Side-chain recognition at a bacterial GMT-like wHTH domain

A phenylalanine on a helix of the target, a bacterial GMT-like wHTH domain-containing protein, lies at the heart of a hydrophobic patch. Beside it runs a strand edge that offers backbone hydrogen bonds, and farther out lie charged side chains. An 86-residue minibinder lays its own sheet across this site.

Target sequence: MAYNLYGIIFGSKHPFGVDKFLRIAWKKNELNGEANFDIDKDRFKHSNQLVLFPWMRNLTKIEKFEKELSEFLLEKDRANKEVYDFTLEHGHIPRHAHIVVKKLKIENKIIYSGRCCISYDKCYNHNNKEIKIFRRVV

Starting binder: HESEVAKFIKKEAKKRLKRVPKTLTKDDIMFFAALVPESEYSEELVESLLETIAENLPEGFRAKLHIFNIGGKKLLMVTVRPKPEN

A model of the two together, with the target as the first chain:
């Protein structure tokens, strides 16, 4: 016996819900990631589509995100909340952003003191919110 | 010929995009997601869904489609948020 199964729709309007959903998705996801797409009114494109060589198409979702976040941080000074929101919107979790931010600091490309504060608690919890500014090294 | 799963996912996407309220603040981020059996997944489904989202996305918002592979299924996750002010 078989029956047709069709998609189950989940949804949330709050960063906490997006955060928790993504943690589950990444826990279950295989690292051979599929393409991501950017969508605006009446148009869309592959994220990171400008690949000159076939071998570059083998970048994992995490590697593509790391490149995008690095560009975001090097474009201008960014607050921790901006980085957190960028991470969730791009379909990634705070742990993935921590790696990038710490790497850029070690490479002397950005400056910040203490912990990076990229988490729901530090960005949205009124009792524990902090503002952390990631400053570009010029 | 479009599958029943594809019709359902696109219908649900339209409904959710219509509910993206004008009053969403820059702190809001919305998502909706569907699990698609591998047998129902295709490049045509993805392109059709992208077209549907692009056509129905309100002005002042941006969206991204993320695809995950989970146990013989595809998770199609769409995030939507207001465009940054600058």
């Amino acid at each position: 016996m078989a029956y047709n199964l069709y998609g189950i729709i989940f949804g949330s309007k709050h960063p906490f819900g997006v955060d928790k959903f993504l943690r589950i998705a990444w826990k279950k996801n295989e690292l051979n990631g599929e393409a991501n797409f950017d969508i605006d009114k009446d148009r869309f494109k592959h994220s990171n589509q400008l690949v000159l060589f076939p071998w570059m198409r083998n970048l994992t979702k995490i590697e593509k995100f790391e490149k995008e976040l690095s560009e975001f941080l090097l474009e201008k000074d960014r607050a921790n909340k901006e980085v957190y929101d960028f991470t969730l919107e791009h379909g990634h979790i705070p742990r993935h952003a921590h790696i990038v931010v710490k790497k850029l600091k070690i490479e002397n490309k950005i400056i910040y003191s203490g912990r990076c504060c990229i988490s729901y608690d530090k960005c949205y919890n009124h009792n524990n919110k902090e503002i952390k500014i990631f400053r570009r090294v010029v | 010929h479009e599958s029943e799963v594809a019709k359902f996912i696109k219908k649900e996407a339209k409904k959710r995009l219509k509910r993206v309220p004008k009053t969403l603040t820059k702190d809001d981020i919305m998502f909706f997601a569907a699990l698609v059996p591998e047998s129902e997944y295709s490049e045509e489904l993805v392109e059709s869904l992208l077209e549907t989202i692009a056509e129905n996305l309100p002005e002042g918002f941006r969206a991204k489609l993320h695809i995950f592979n989970i146990g013989g299924k595809k998770l199609l996750m769409v995030t939507v948020r207001p465009k940054p002010e600058n």

All structures and binding changes described here are computational predictions rather than experimental observations.

At the start, binder F31, A33, L75 and M77 surround that phenylalanine, target F21. The binder's first strand pairs with target F10 and S12, while its second and third strands reach target E89. Each candidate is compared with the parent sequence, the best design so far, and its substitutions are carried forward only if it improves on it.

V5->A + K64->R + I67->M is predicted to be helpful and becomes the parent sequence. On the binder's second strand, R64 keeps the lysine's salt bridge to target D38 and adds one to target E68, plausibly because its broad guanidinium group can span both acids. Binder A5 and M67 keep the previous contacts, though their share of the gain cannot be separated.

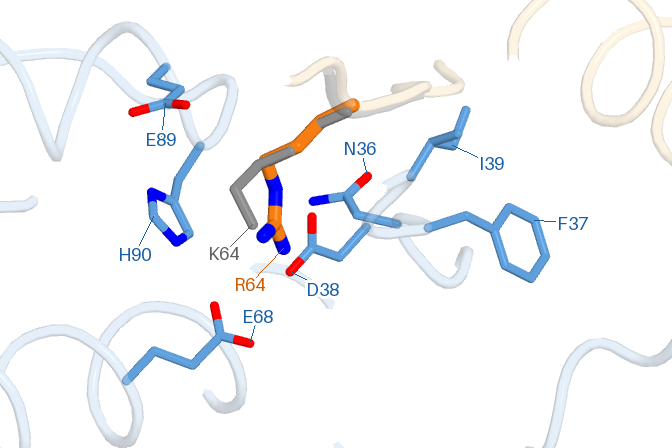
K64->R near target D38, E68, E89 and H90, with the old side chain gray, the new one orange and target residues blue. The close-ups each come from a single predicted structure, whose polar contacts are dashed; only those that persist from model to model count as bonds in the text.

P37->A + E40->D + A54->L is computed to be strongly unfavorable. Replacing the first-strand proline gives up most of the packing against target L5 and Y6, and the loop aspartate only grazes Y6. The leucine, in the second helix, sits more closely against target I39, which apparently does not compensate.

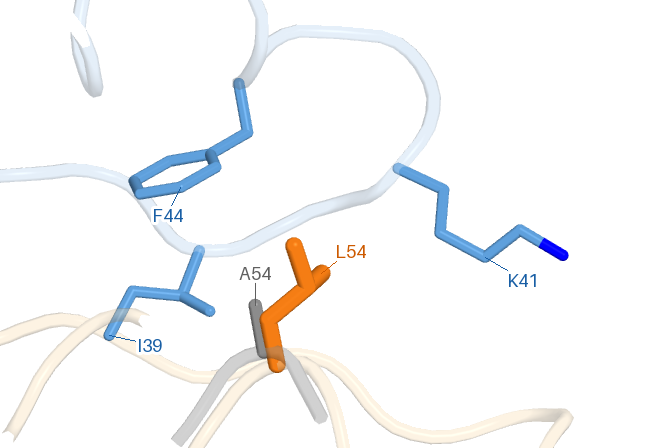
A54->L beside target I39, K41 and F44.

The candidate E12->D + I29->D + F32->Q + A54->V is predicted to be very harmful, and no reliable complex emerges. In the parent sequence, loop residue I29 nestles among target P15, V18, L88 and E89, so aspartate would bring a negative charge to a greasy surface beside another acid. That is a likely cause, although binder E12 also rests on target I9, and F32 and A54, despite little target contact, could support the fold.

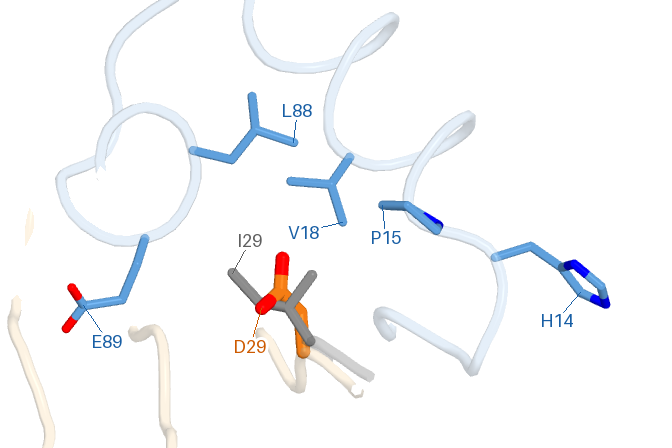
I29->D among target P15, V18, L88 and E89.

A5->V + A33->V + A34->L is computed to be highly unfavorable. Binder V5 still meets target Y6, V33 keeps target F21 and adds I9, and L34 only brushes the target strand. Nearby, binder I29 loses target P15 and E89, and binder F31 loses target G11. Extra bulk may distort the paired strands.

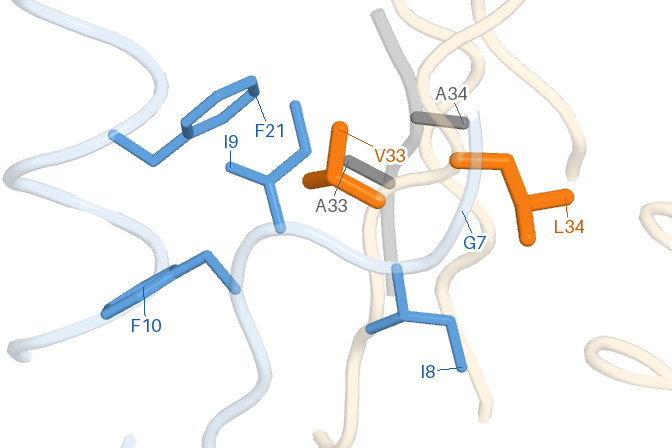
A33->V + A34->L beside target I8, I9, F10 and F21.

The pair F32->Y + R64->E is predicted to be severely harmful, leaving the binder without a dependable placement. Glutamate would face target D38 and E68, the arginine's former partners, so repulsion is a reasonable inference. The tyrosine replaces a residue with only marginal target contact, but it may contribute too.

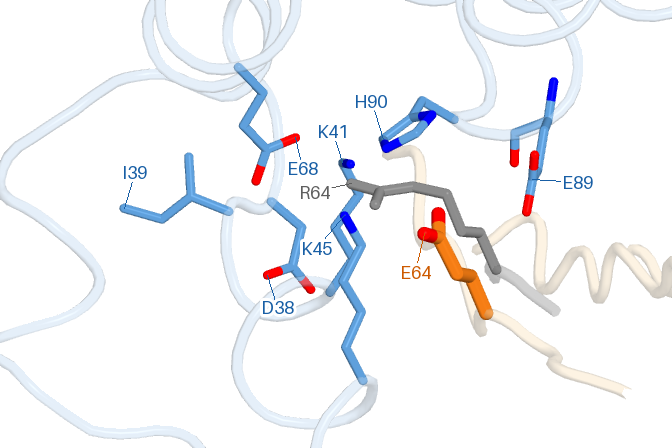
R64->E near target D38, E68 and E89.

N69->M + M77->F + T79->Y + R81->H is computed to be very unfavorable. Position 69 keeps its backbone bonds. On the third strand, F77 still meets target F21 and L22, Y79 trades a hydrogen bond for packing on target V18, L88 and E89, and H81 loses the salt bridge to target D85. The tyrosine may crowd binder I29, which loses target L88 and E89. The backbone bond between binder F31 and target S12 also disappears.

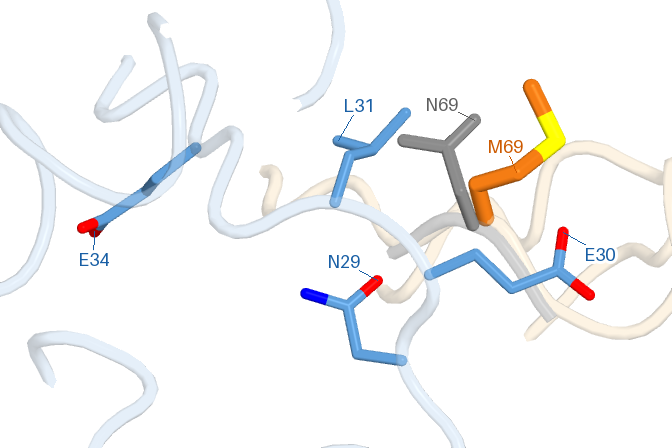
N69->M beside target N29, E30 and L31.

D28->M + L50->K is predicted to be harmless but brings no gain. The loop methionine lies against target K13, which the aspartate scarcely reached. In the second helix, lysine keeps target F37 but loses I39, suggesting that this position needs little hydrophobic coverage.

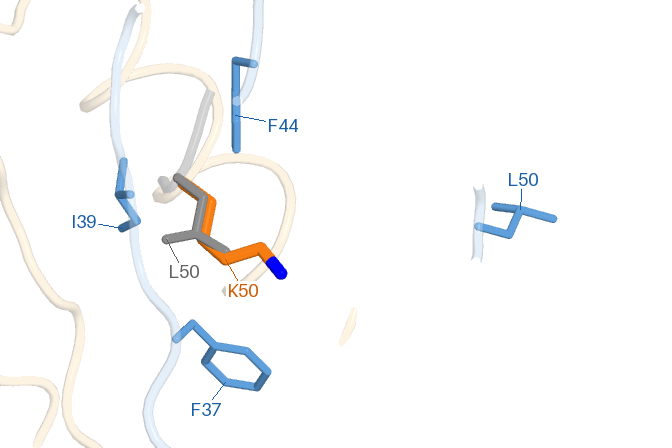
Binder L50->K near target F37, I39 and F44.

Together, F8->I + V36->F + G71->K + R81->N are computed to be unfavorable. Position 8 in the first helix shifts from target Y6 to target I8, and binder N81 exchanges the salt bridge to target D85 for a hydrogen bond to E89. Binder F36 remains peripheral, and K71 keeps its backbone bond to target E30. No single substitution can be blamed.

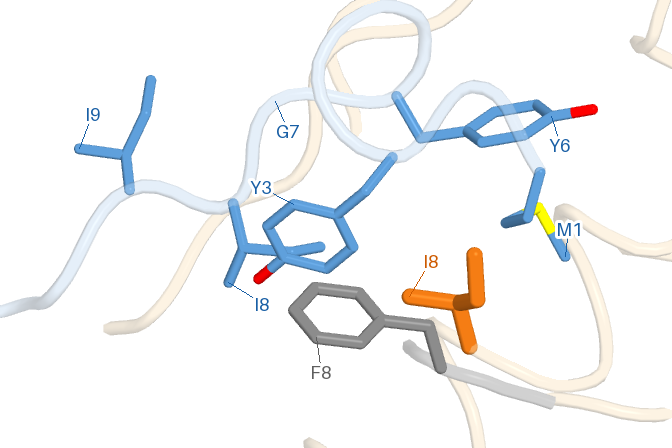
Binder F8->I near target Y6, I8 and I9.

E44->K + L50->K is computed to be neutral. Binder position 44, in the second helix, has no lasting target contact with either charge. Binder K50 lies against target F37 and F44 instead of F37 and I39, its methylene chain perhaps standing in for leucine.

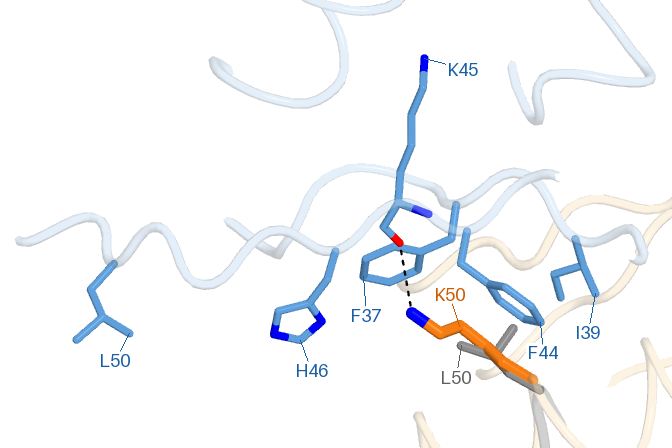
Binder L50->K with target F37, I39, F44 and K45.

The candidate F8->K + D28->S + L50->K + N69->L is predicted to be harmless, and the parent sequence stays. Binder K8 loses target Y6, S28 just skims target K13, and K50 keeps target F37. Leucine 69 preserves the hydrogen bonds to target N29 and E30. These use the binder's backbone, which probably explains why the side chain can change.

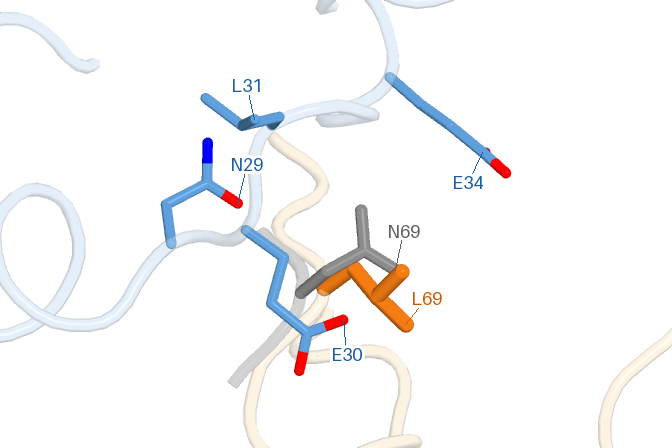
N69->L beside target N29, E30 and L31.

E51->D + F68->L + R81->K is computed to be neutral. On the second strand, leucine retains target A25 and W26 while giving up N29 and K61, suggesting that the hydrophobic part of this contact matters most. Binder K81 loses target D85 but stays against E89, and position 51 remains out of steady contact.

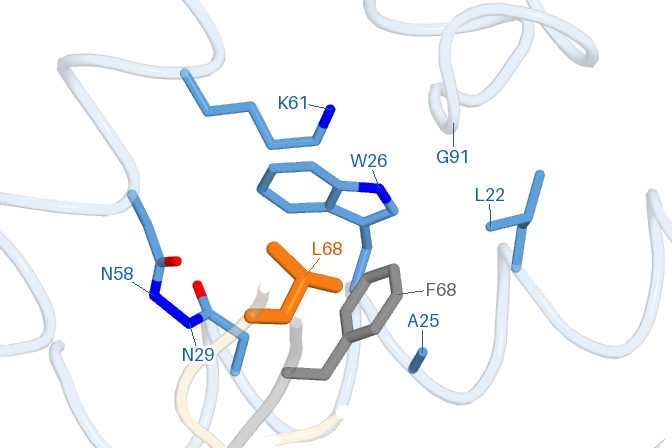
F68->L among target A25, W26, N29 and K61.

F8->L + I53->M is predicted to be harmful. Binder L8 loses target Y6, while M53 meets target I39 as the isoleucine did. Since the candidate with K8 tolerates losing Y6, the contacts do not explain this result.

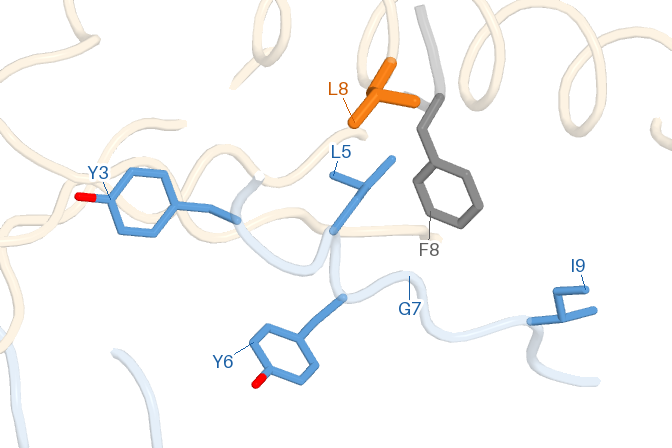
F8->L near target Y6, G7 and I9.

H1->S + A5->V + D28->M + P82->V is computed to be favorable, and all these substitutions enter the parent sequence. Binder M28 gains packing against target K13, V5 keeps target Y6, and positions 1 and 82 make no steady contact. Methionine suits the aliphatic stem of a lysine, but it also appears in an earlier neutral candidate, so the source of the gain is uncertain.

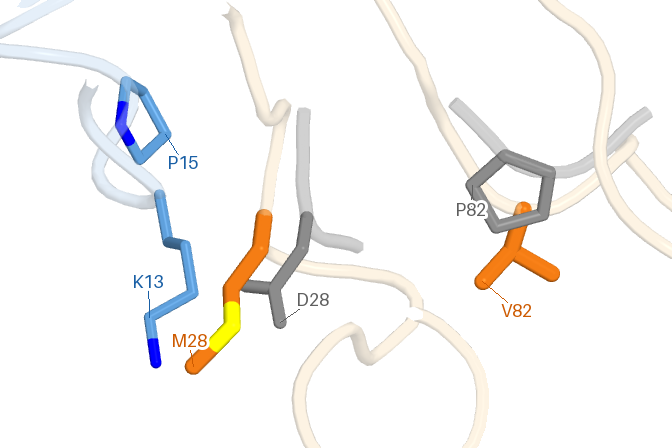
D28->M + P82->V, shown with target K13 and P15.

The combination R16->M + F31->Y + L75->D + R81->K is predicted to be very harmful and yields no trustworthy bound structure. Binder F31 had fitted against target F10, G11, S12, V18 and F21, with binder L75 also on F21. Burying a hydroxyl and a carboxylate there is probably costly. The other substitutions replace arginines that met target I9 and E89, and may add to the loss.

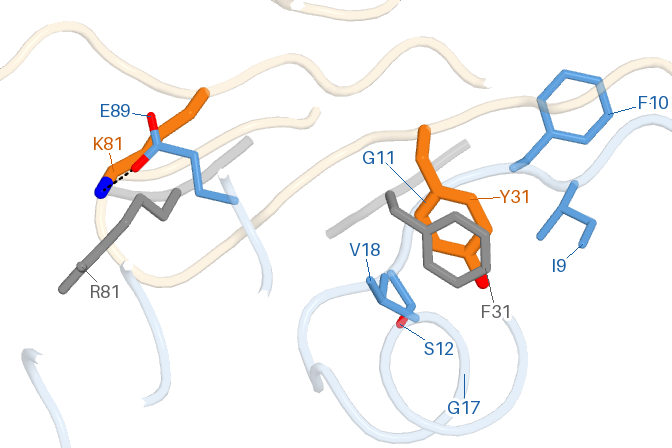
F31->Y + R81->K, shown with target F10, S12, V18 and E89.

V46->T + R64->L + L75->R is computed to be strongly unfavorable. Binder L64 still touches target E89 and H90 but cannot form salt bridges with D38 and E68, and binder R75 leaves target F21. Both changes seem to mismatch their surroundings, putting grease among acids and charge at a hydrophobic patch. Binder T46 gains contact with target F37.

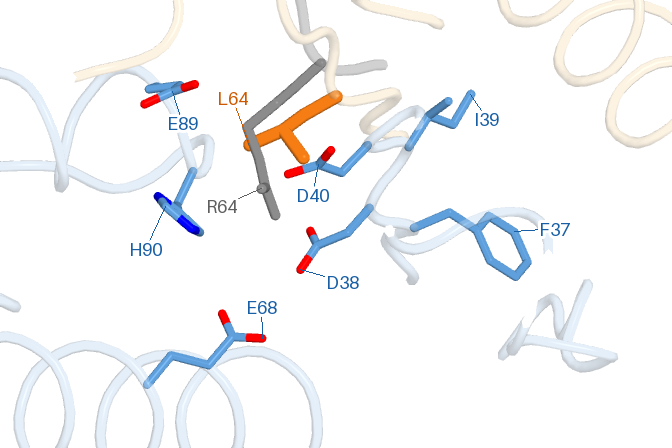
R64->L near target D38, E68, E89 and H90.

E43->D + R62->V is predicted to be helpful and becomes the parent sequence. Position 43 has no steady target contact before or after. On the second strand, V62 keeps the packing against target E89 but gives up the salt bridge, while binder R64 pairs with E89 and releases target E68. Binder R81 gains packing on target D85. Removing an arginine may let its neighbors settle better, although the aspartate could also matter.

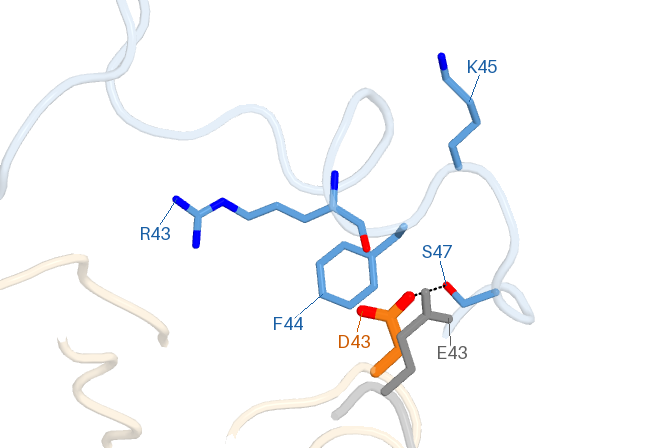
Binder E43->D, shown with target R43, F44 and K45.

D27->Y + F31->A + E47->A is computed to be highly unfavorable. Binder A31 keeps the backbone bond to target S12 and contact with V18, but no longer covers F10, G11 or F21, probably leaving a cavity. Binder Y27 swaps a salt bridge to target K81 for packing on H14 and P15, another possible cost. Position 47 had little contact to lose.

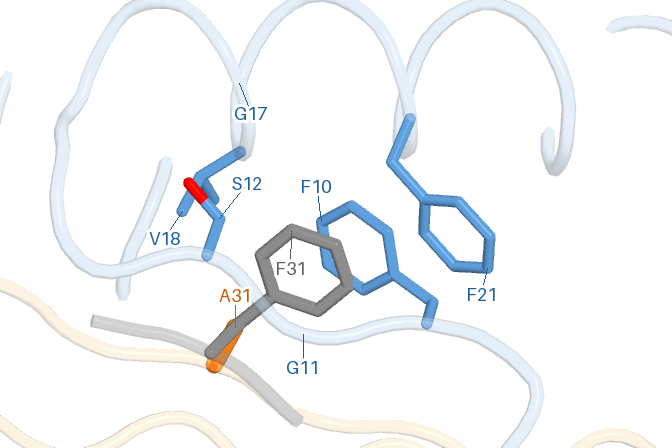
F31->A among target F10, S12, V18 and F21.

The candidate I29->V + D43->N + F68->H is predicted to be severely harmful, with no credible binding mode. Valine shortens the side chain that reached target V18, D85 and L88, and histidine brings a polar ring to target L22, A25 and W26. Either could undermine hydrophobic packing, whereas binder D43 had no steady partner.

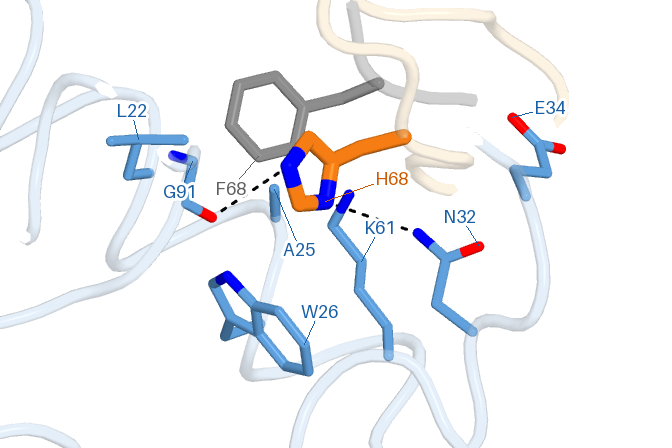
F68->H near target L22, A25, W26 and K61.

L35->F + L50->M + M67->H + R81->K is computed to be very unfavorable. Binder F35 gains target F10, M50 gains target F37 and I39, and H67 hydrogen bonds to the backbone of target E34 and A35. Meanwhile binder K81 loses the salt bridge to target E89, binder I29 leaves D85 and binder F68 leaves L22. The added contacts may come at the expense of the central fit.

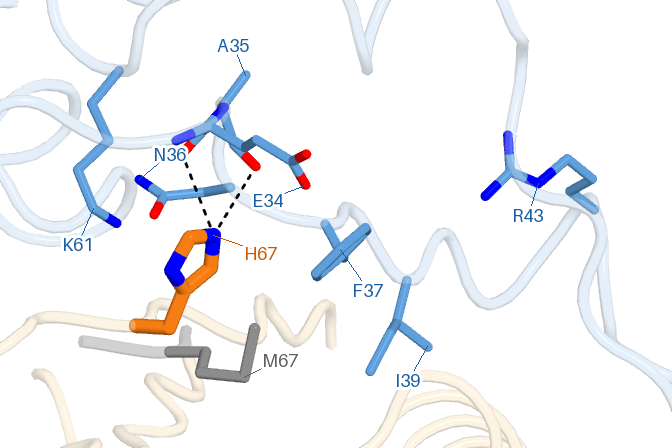
M67->H beside target E34, A35, N36 and K61.

The best design overall is the one produced by E43->D + R62->V. It differs from the start by H1->S + D28->M + E43->D + R62->V + K64->R + I67->M + P82->V, a set computed to be strongly favorable, and its interface is predicted with confidence.

Final binder: SESEVAKFIKKEAKKRLKRVPKTLTKDMIMFFAALVPESEYSDELVESLLETIAENLPEGFVARLHMFNIGGKKLLMVTVRVKPEN

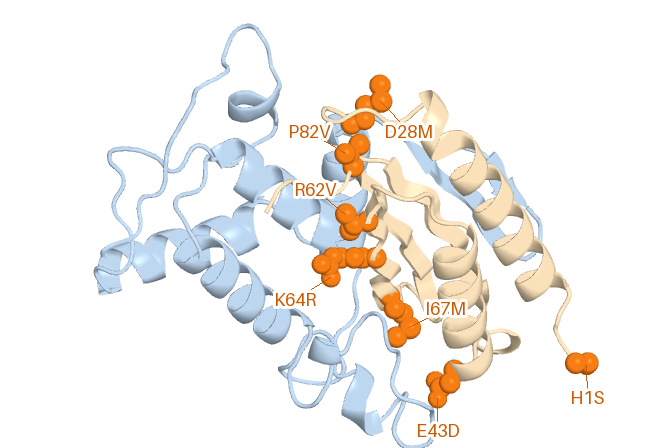
The final complex, with the target pale blue, the binder pale orange and side chains that differ from the start as orange spheres.

The predictions favor a binder that pairs its backbone with target F10, S12 and E30 and covers the neighboring helix with well-fitted hydrophobic side chains. That means binder F31, a small A33, L75 and M77 around target F21, isoleucine at 29 against target V18 and L88, and phenylalanine or leucine at 68 against target A25 and W26. At the charged rim they favor arginine at 64 and 81 near target E89, although lysine at 81 is tolerated in one setting, and they retain binder D27 opposite target K81. Binder position 62 needs no charge, and positions 28, 44, 50 and 69 accept some variation.

Because the substitutions come in groups, the cautions are inferences. The predictions disfavor polar or charged groups on the hydrophobic patch, smaller side chains at binder 29 or 31, loss of positive charge at 64, and added bulk along the first and third strands, even where it creates new contacts.